# Ranking antibody variants against a GNAT family N-acetyltransferase

The target was a GNAT family N-acetyltransferase from Vibrionales.

Target sequence: MLKIKIDLHKEEISWVTEIRQLNSDILHRHILPKLQHHSYLIDFEFNERESIGTIVSGNGNTLGHFTLL

Starting antibody Fv, numbered sequentially along each chain: VH: QVQLVQSGAEVKKPGASVKVSCKASGYTSKDNDIHWVRQAPGQGLEWMGRIDPELGATKYAPRLQDRVTMTRDTSTSTVYMELSSLRSEDTAVYYCARDDDNPNSYEDYWGQGTTVTVSS VL: DVVMTQSPLSLPVTLGQPASISCKSSQSLPDYDPAKYLRWFQQRPGQSPRRLIYEGSKRLSGVPDRFSGSGSGTDFTLKISRVEAEDVGVYYCMQSSPKGWTFGQGTRLEIK

This is the structural model for those sequences.
Amino acid sequence: MLKIKIDLHKEEISWVTEIRQLNSDILHRHILPKLQHHSYLIDFEFNERESIGTIVSGNGNTLGHFTLL
Amino acid sequence: QVQLVQSGAEVKKPGASVKVSCKASGYTSKDNDIHWVRQAPGQGLEWMGRIDPELGATKYAPRLQDRVTMTRDTSTSTVYMELSSLRSEDTAVYYCARDDDNPNSYEDYWGQGTTVTVSS
Amino acid sequence: DVVMTQSPLSLPVTLGQPASISCKSSQSLPDYDPAKYLRWFQQRPGQSPRRLIYEGSKRLSGVPDRFSGSGSGTDFTLKISRVEAEDVGVYYCMQSSPKGWTFGQGTRLEIK
């Protein structure tokens, strides 16, 4: 199990959760329910060196980030 | 009035670098990335990349990723775009811009543009 | 990679007549309405681009109602019901995505 911290900028929430593996389907399931925007197009980019990822909207804007703990 | 204000025009020689600044006022929608778009004389718009002004996370256009660097200074609400190893085809007007995710917001702005001329 | 194709690339129009600009995306993104991420921009001579239309069909505040956007799937249209002299410029469609922004080639509108 991996421990991740997720921060959503506009919603102003942060939480920690555990996931089986770092993949987009699992990240979608944890993140989509907490977004207030009606868009379902989001994508994830992960920097392995810094163990930080970004959550990006279909408009090309950073919605938040996630960190491997 | 919310504005994106860019640094002034630059004349550079091939092989040099250029660093263009973009200062945002009215940064209350500060979650939104700053995008950089350039336009060569008589040509269309080319997206160069984006930066998250809060955390500094970046995404670059694949064609430019080995020559472009974007940074920010949160204390001055300013982002920077640096393009290295300049060539004559980099001569263009460089714009910073925002696009808002909120369908009820109209905080969608382009800077005035910065002309960069690369001449041998 | 998404490619946005505009037609025509040059559009001479008689003052007071309608104009129509087509924009086609090379692919749609899965699981969503592509129109939500389609914008239209106007660039007047010597000026920065400005957004006219978002979500394929929604006008920004201050944009005259003679401008309208429509379309679905991969095919989109910007219409100007009665072209005025201040409408001269280049019009771009743009599709946003998490991977960035993709512009069409531009359509140069001229009064003739």
């Amino acid at each position: 199990m991996l421990k991740i911290k997720i921060d959503l900028h506009k919603e102003e929430i942060s939480w920690v959760t555990e996931i089986r593996q770092l993949n987009s389907d699992i990240l979608h399931r944890h993140i989509l329910p907490k977004l207030q925007h009606h868009s379902y197009l989001i994508d994830f980019e992960f920097n392995e060196r810094e163990s930080i990822g970004t959550i990006v909207s279909g408009n090309g804007n950073t919605l938040g980030h996630f960190t491997l703990l | 009035q919310v504005q994106l204000v860019q640094s002034g025009a630059e004349v550079k020689k091939p092989g040099a670098s250029v660093k263009v600044s973009c200062k945002a006022s009215g940064y209350t929608s500060k979650d939104n990335d700053i995008h950089w778009v350039r336009q060569a004389p008589g040509q269309g718009l080319e997206w160069m990349g984006r930066i998250d002004p809060e955390l500094g996370a970046t995404k670059y256009a694949p064609r430019l990723q080995d020559r472009v660097t974007m940074t920010r200074d949160t204390s001055t609400s300013t982002v920077y775009m640096e393009l290295s190893s300049l060539r004559s085809e980099d001569t263009a007007v460089y714009y910073c811009a925002r696009d808002d995710d909120n369908p009820n917001s109209y905080e969608d702005y382009w800077g005035q543009g910065t002309t960069v001329t690369v001449s041998s | 990679d998404v490619v946005m194709t505009q037609s025509p690339l040059s559009l001479p129009v008689t003052l007071g007549q309608p104009a129509s600009i087509s924009c086609k995306s090379s692919q749609s993104l899965p699981d969503y309405d592509p129109a939500k991420y389609l914008r239209w921009f106007q660039q007047r001579p010597g000026q920065s681009p400005r957004r006219l239309i978002y979500e394929g069909s929604k006008r920004l505040s201050g944009v005259p109602d003679r401008f309208s956007g429509s379309g679905s799937g991969t095919d989109f249209t910007l219409k100007i019901s009665r072209v005025e002299a201040e409408d001269v410029g280049v019009y771009y469609c743009m599709q946003s995505s998490p991977k960035g922004w993709t512009f069409g080639q531009g359509t140069r509108l001229e009064i003739k």

Every structure and binding outcome here was computed, and none was measured.

## Heavy-chain CDR-H1 and CDR-H2

Step 1 made heavy-chain p.Asp52Glu in CDR-H2, where the aspartate had rested against target Thr62. The mutation was expected to strengthen the complex, and this variant became the template, the design on which further mutations were made. Glu52 kept the Thr62 contact, reached target His9 and His65, and hydrogen-bonded to His65. Its extra methylene probably brought the same negative charge within reach of the histidines.

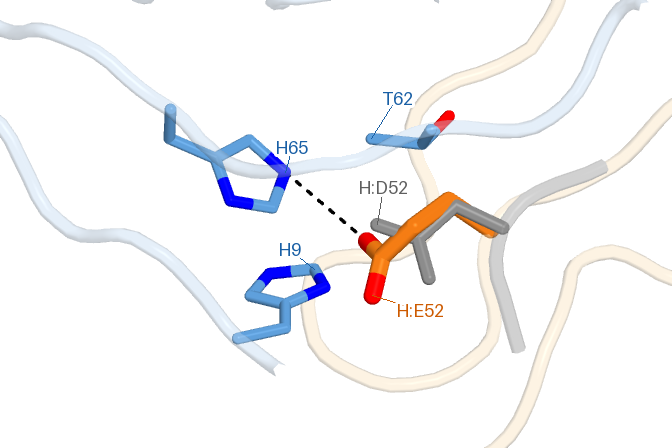
Heavy-chain p.Asp52Glu, with the old side chain in gray, the new one in orange, and target His9, Thr62 and His65 in blue. The close-ups each come from a single predicted structure, whose polar contacts are dashed; some don't hold up in repeat predictions, and the text doesn't count them.

Step 2 paired heavy-chain p.Asp33Asn in CDR-H1 with p.Leu55Tyr in CDR-H2. Asp33 had touched target Asn61 and hydrogen-bonded to both the backbone and side chain of Thr62, while Leu55 lay against target His65. The variant showed a large loss in predicted affinity and was dropped. It could not be placed reliably on the target, so no new contacts were available to explain the loss.

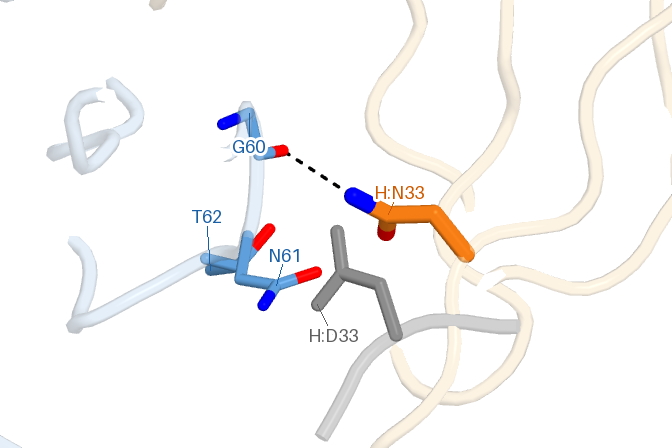
Heavy-chain p.Asp33Asn beside target Gly60, Asn61 and Thr62.

Step 3 combined heavy-chain p.Leu55Tyr, next to target His65, with p.Asp31Ser in CDR-H1. In the template, Asp31 had no consistent partner. The model estimated that the pair boosted binding, and both were carried forward. Ser31 settled against target His9 and Lys10, and Tyr55 kept the His65 contact. A smaller residue at 31 or an aromatic ring beside histidine could each have helped. Since Tyr55 was tolerated here, Asn33 was the likelier cause of the loss in step 2.

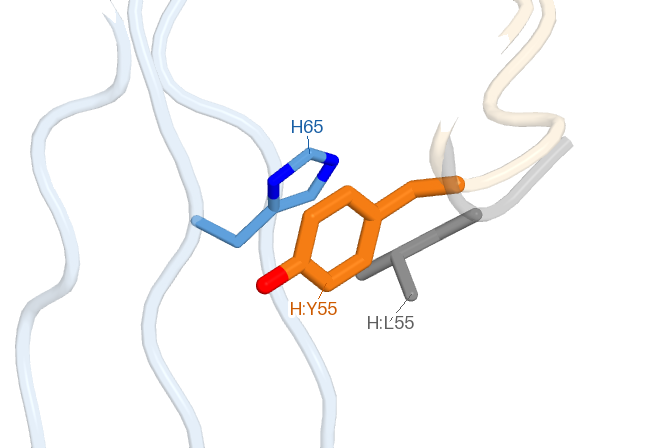
Heavy-chain p.Leu55Tyr beside target His65.

## Light-chain CDR-L3 and the heavy-chain loops

Step 4 joined heavy-chain p.Glu52Asp to light-chain p.Ser97Asn in CDR-L3. Glu52 had contacted target His9 and Thr62, and the Ser97 backbone had hydrogen-bonded to the backbones of target Gly58 and Gly60. For this pair, computed binding was lower, and the template stood. Asp52 touched only Thr62, and Asn97 kept only the Gly58 bond. The shorter acid probably contributed, in line with step 1, though the lost backbone bond may also have mattered.

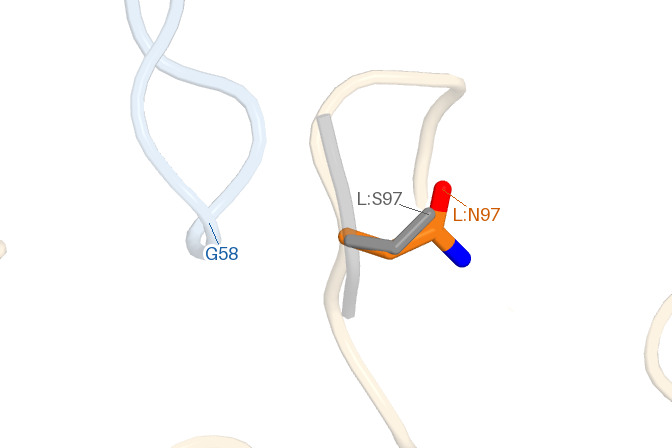
Light-chain p.Ser97Asn beside target Gly58.

Step 5 introduced heavy-chain p.Lys59Arg in CDR-H2 and light-chain p.Ser96Glu in CDR-L3. Lys59 had formed a salt bridge with target Glu45, and Ser96 had hydrogen-bonded to target Asn59 and the Gly58 backbone. As modelled, the variant bound far less favorably than the template and was set aside. No dependable binding geometry emerged. Arginine preserves the positive charge, so suspicion fell more on glutamate, which may have been too long and too charged to sit against the target's backbone.

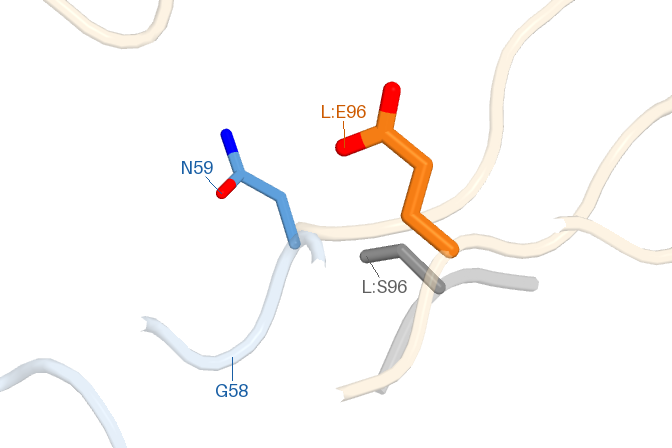
Light-chain p.Ser96Glu beside target Gly58 and Asn59.

Step 6 changed light-chain neighbors with p.Ser97Asp and p.Pro98Val. Ser97 had made backbone bonds to target Gly58 and Gly60, while Pro98 nestled among target Leu41, Asp43, Val56, Ser57 and Gly58. The predicted effect was unfavorable for binding, and neither mutation was kept. Asp97 preserved both bonds, but Val98 met Ile42, Asp43 and Val56 and lost the proline's other partners. The altered packing, or a new acid near target Asp43, might have been responsible.

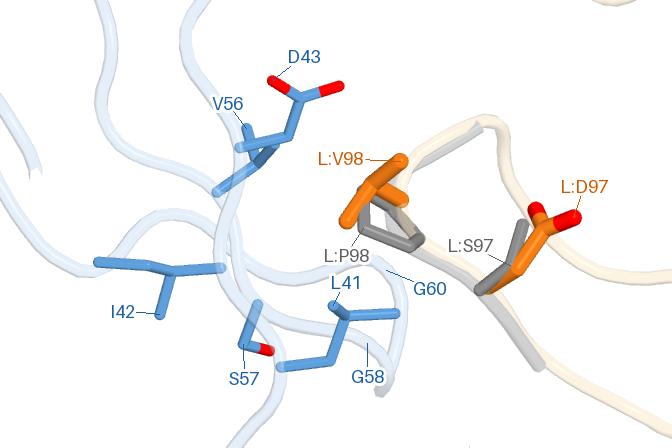
Light-chain p.Pro98Val and p.Ser97Asp with target Leu41 to Asp43, Val56 to Gly58, and Gly60.

Step 7 combined heavy-chain p.Asp33Asn and p.Glu52Asp. Both old residues had contacted target Thr62, with Asp33 also touching Asn61 and Glu52 touching His9. The pair was expected to weaken the complex greatly, so the template remained. The variant's position on the target was too uncertain to assign contacts. Both Asn33 variants had now fared very poorly, suggesting that an amide could not replace the carboxylate as a hydrogen-bond acceptor for Thr62.

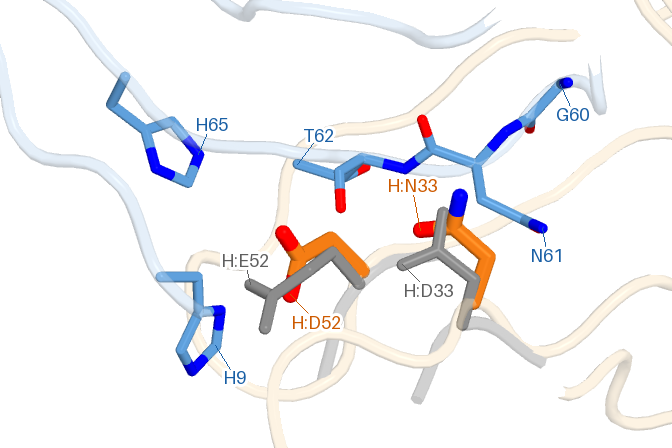
Heavy-chain p.Asp33Asn and p.Glu52Asp, laid onto the earlier design's pose, with target His9, Gly60, Asn61, Thr62 and His65.

Step 8 made light-chain p.Ser96His and p.Pro98Phe. The serine had bonded to target Gly58 and Asn59, and the proline had covered the patch around target Asp43 and Val56. Assessed against the target, the variant showed a steep loss in computed affinity and was discarded. Its contacts could not be modelled with confidence. Two bulky rings replacing compact residues may have crowded CDR-L3 against the target.

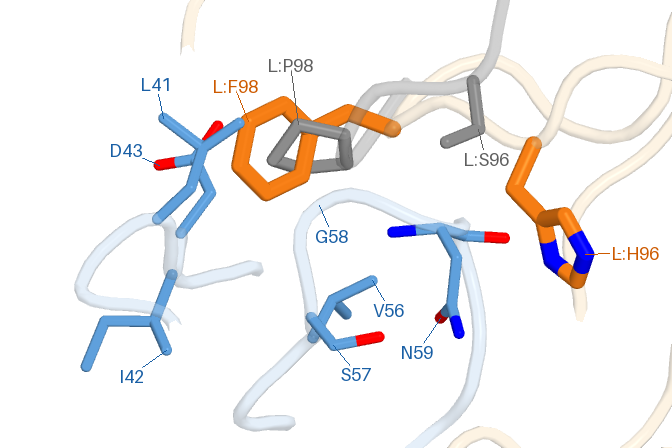
Light-chain p.Pro98Phe and p.Ser96His with target Leu41 to Asp43 and Val56 to Asn59.

Step 9 paired light-chain p.Pro98Val, on that same patch, with heavy-chain p.Asp99Leu in CDR-H3. Asp99 had touched and hydrogen-bonded to target Asn61. By the model's estimate, the pair improved binding, and the variant became the template.

The antibody shifted on the target. Leu99 bonded to Asn61 through its backbone, and Val98 lay along target Asp43, Phe44, Glu45 and Val56. Heavy-chain Glu52 and Tyr55 gained hydrogen bonds to target His9, while Tyr55 left His65 and heavy-chain Arg50 lost its salt bridge with target Glu45. Since Val98 had also appeared in the weaker variant of step 6, the gain probably depended on Leu99 or on how the two fitted the shifted pose.

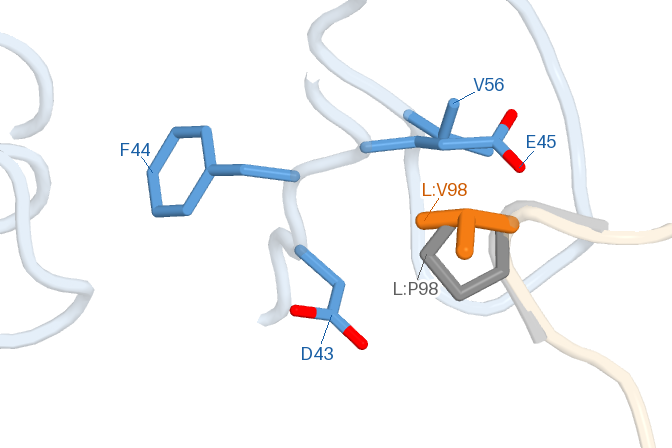
Light-chain p.Pro98Val, with the old binder laid onto the new pose, beside target Asp43, Phe44, Glu45 and Val56.

## Around the target's Gly58 to Thr62 loop

Step 10 made light-chain p.Arg39Asn in CDR-L1, where arginine had hydrogen-bonded to target Asn59 and the Gly58 backbone. For this mutation, predicted binding held about steady, and the template was retained. Asn39 only grazed Asn59, suggesting that the arginine's bonds had brought little net benefit. Polar groups give up bonds to water when they pair, which can cancel much of the gain.

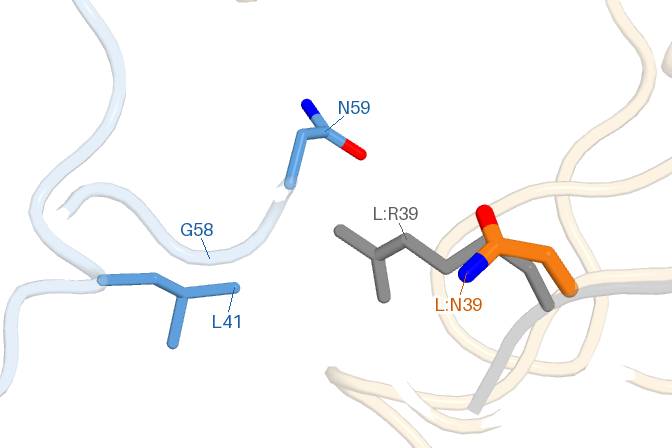
Light-chain p.Arg39Asn beside target Leu41, Gly58 and Asn59.

Step 11 replaced the same hydrogen-bonding side chain through light-chain p.Arg39Leu. In the modelled complex, the variant bound about as favorably as the template, which again stayed. Leu39 just brushed target Gly58 and Asn59. With both a polar and a hydrophobic replacement tolerated, this position appeared to contribute little.

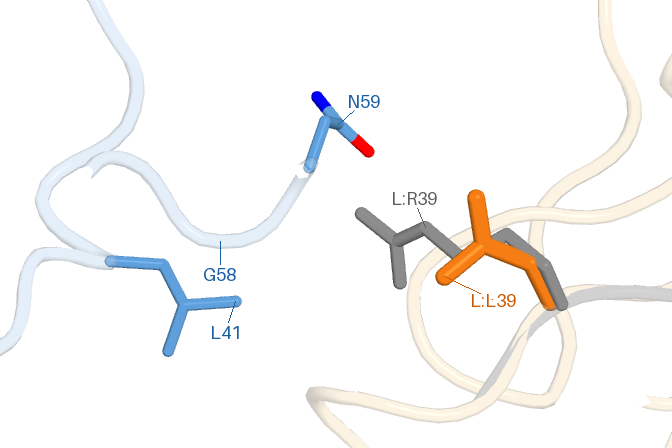
Light-chain p.Arg39Leu beside target Leu41, Gly58 and Asn59.

Step 12 made heavy-chain p.Asn104Asp in CDR-H3, at a residue with no lasting target contact. The computed effect on binding was roughly neutral, and the mutation was not adopted. Asp104 found no regular partner either, so its charge probably lay too far from the target to matter.

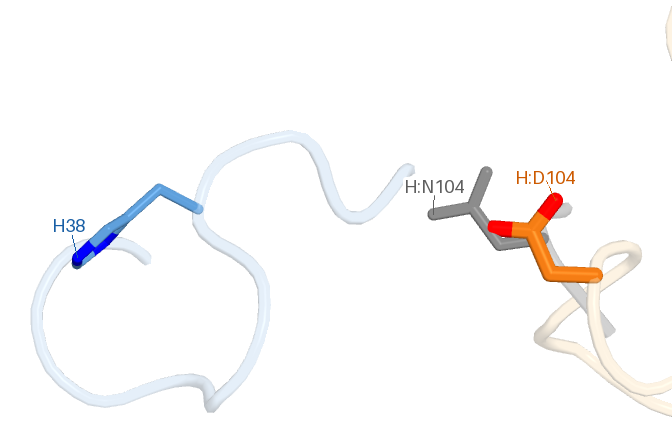
Heavy-chain p.Asn104Asp with target His38.

Step 13 combined heavy-chain p.Arg50Ser in CDR-H2 with light-chain p.Tyr37Leu in CDR-L1. Arg50 had hydrogen-bonded to the backbone of target Gly60, and Tyr37 had leaned on target Leu41 and Gly58. The model estimated that the pair diminished binding, leaving the template unchanged. Ser50 made no stable contact, and Leu37 retained only Leu41. Either shorter side chain could have loosened the hold on the target loop.

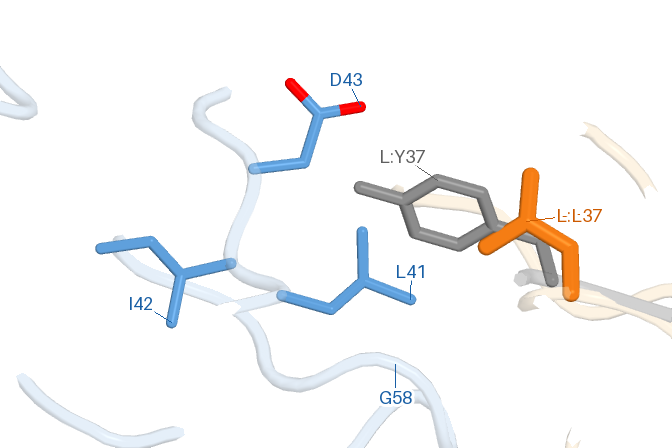
Light-chain p.Tyr37Leu with target Leu41, Ile42, Asp43 and Gly58.

Step 14 made light-chain p.Tyr37Pro together with p.Trp101Ser in CDR-L3. Tyr37 had spanned target Leu41 and Gly58, and Trp101 had hydrogen-bonded to the backbone of target Asn59. Predicted binding was much lower, and the pair was not carried forward. Pro37 touched only Leu41, Ser101 lacked a consistent partner, and light-chain Ser96 lost its bond to Gly58. Removing both aromatic side chains probably left the target loop poorly supported, and proline may also have distorted CDR-L1.

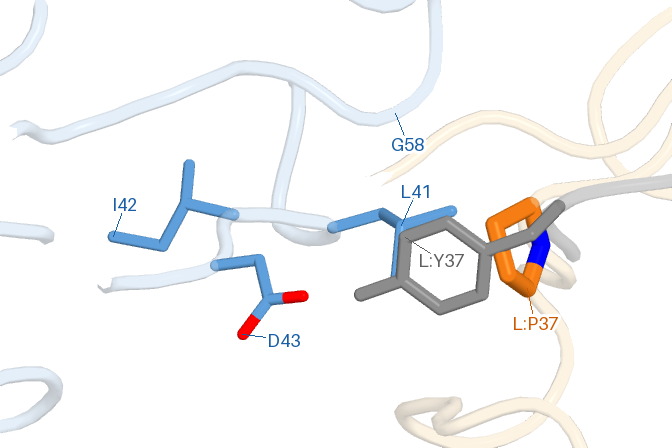
Light-chain p.Tyr37Pro with target Leu41, Ile42, Asp43 and Gly58.

Step 15 made heavy-chain p.Asp33Tyr alone, replacing the acid that touched target Asn61 and hydrogen-bonded to Thr62. The mutation was expected to weaken the complex severely, and the template stood. No trustworthy pose was obtained. Together with the Asn33 variants, this suggested that the site needed both the compactness and the charge of aspartate.

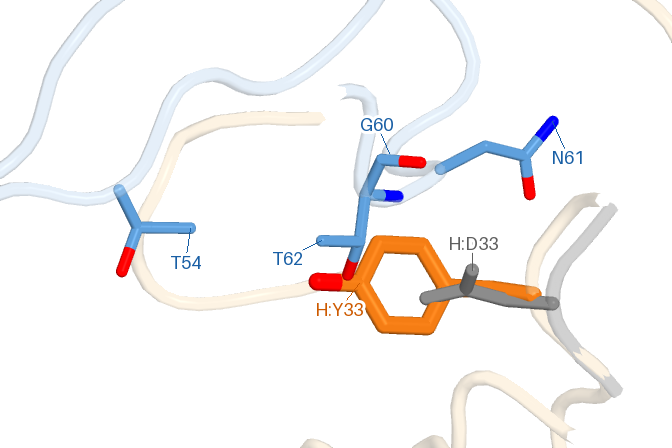
Heavy-chain p.Asp33Tyr, laid onto the earlier design's pose, with target Thr54, Gly60, Asn61 and Thr62.

## The whole interface

The step 9 variant ranked highest, with predicted binding far better than that of the start and a confidently modelled interface. It carried heavy-chain p.Asp31Ser, p.Asp52Glu, p.Leu55Tyr and p.Asp99Leu, plus light-chain p.Pro98Val.

Its sequence: VH: QVQLVQSGAEVKKPGASVKVSCKASGYTSKSNDIHWVRQAPGQGLEWMGRIEPEYGATKYAPRLQDRVTMTRDTSTSTVYMELSSLRSEDTAVYYCARLDDNPNSYEDYWGQGTTVTVSS VL: DVVMTQSPLSLPVTLGQPASISCKSSQSLPDYDPAKYLRWFQQRPGQSPRRLIYEGSKRLSGVPDRFSGSGSGTDFTLKISRVEAEDVGVYYCMQSSVKGWTFGQGTRLEIK

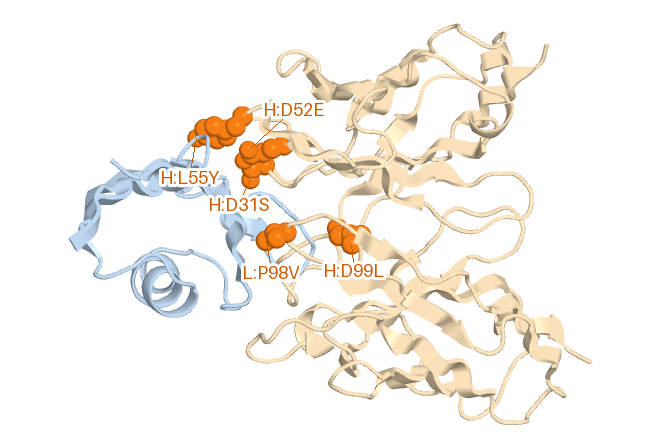
The final complex, with the target in pale blue, the antibody in pale orange, and side chains that differ from the start as orange spheres.

The predictions favored a binder that surrounded the target's Gly58 to Thr62 loop with hydrogen-bond partners. The clearest preferences, each backed by a single mutation, were in the heavy chain: aspartate at 33, bonded to target Thr62, and glutamate at 52, long enough to reach target His9.

Paired mutations gave less certain support for a small polar residue at light-chain 96, aromatic residues at light-chain 37 and 101, and a long hydrogen-bond donor at heavy-chain 50. Heavy-chain Ser31 with Tyr55, and heavy-chain Leu99 with light-chain Val98, were favored as pairs. Light-chain 39 and heavy-chain 104 tolerated the replacements tried.

The predictions argued against replacing heavy-chain Asp33, shortening heavy-chain Glu52, adding bulk or negative charge around light-chain 96 to 98, and stripping away the large side chains that flanked the target loop.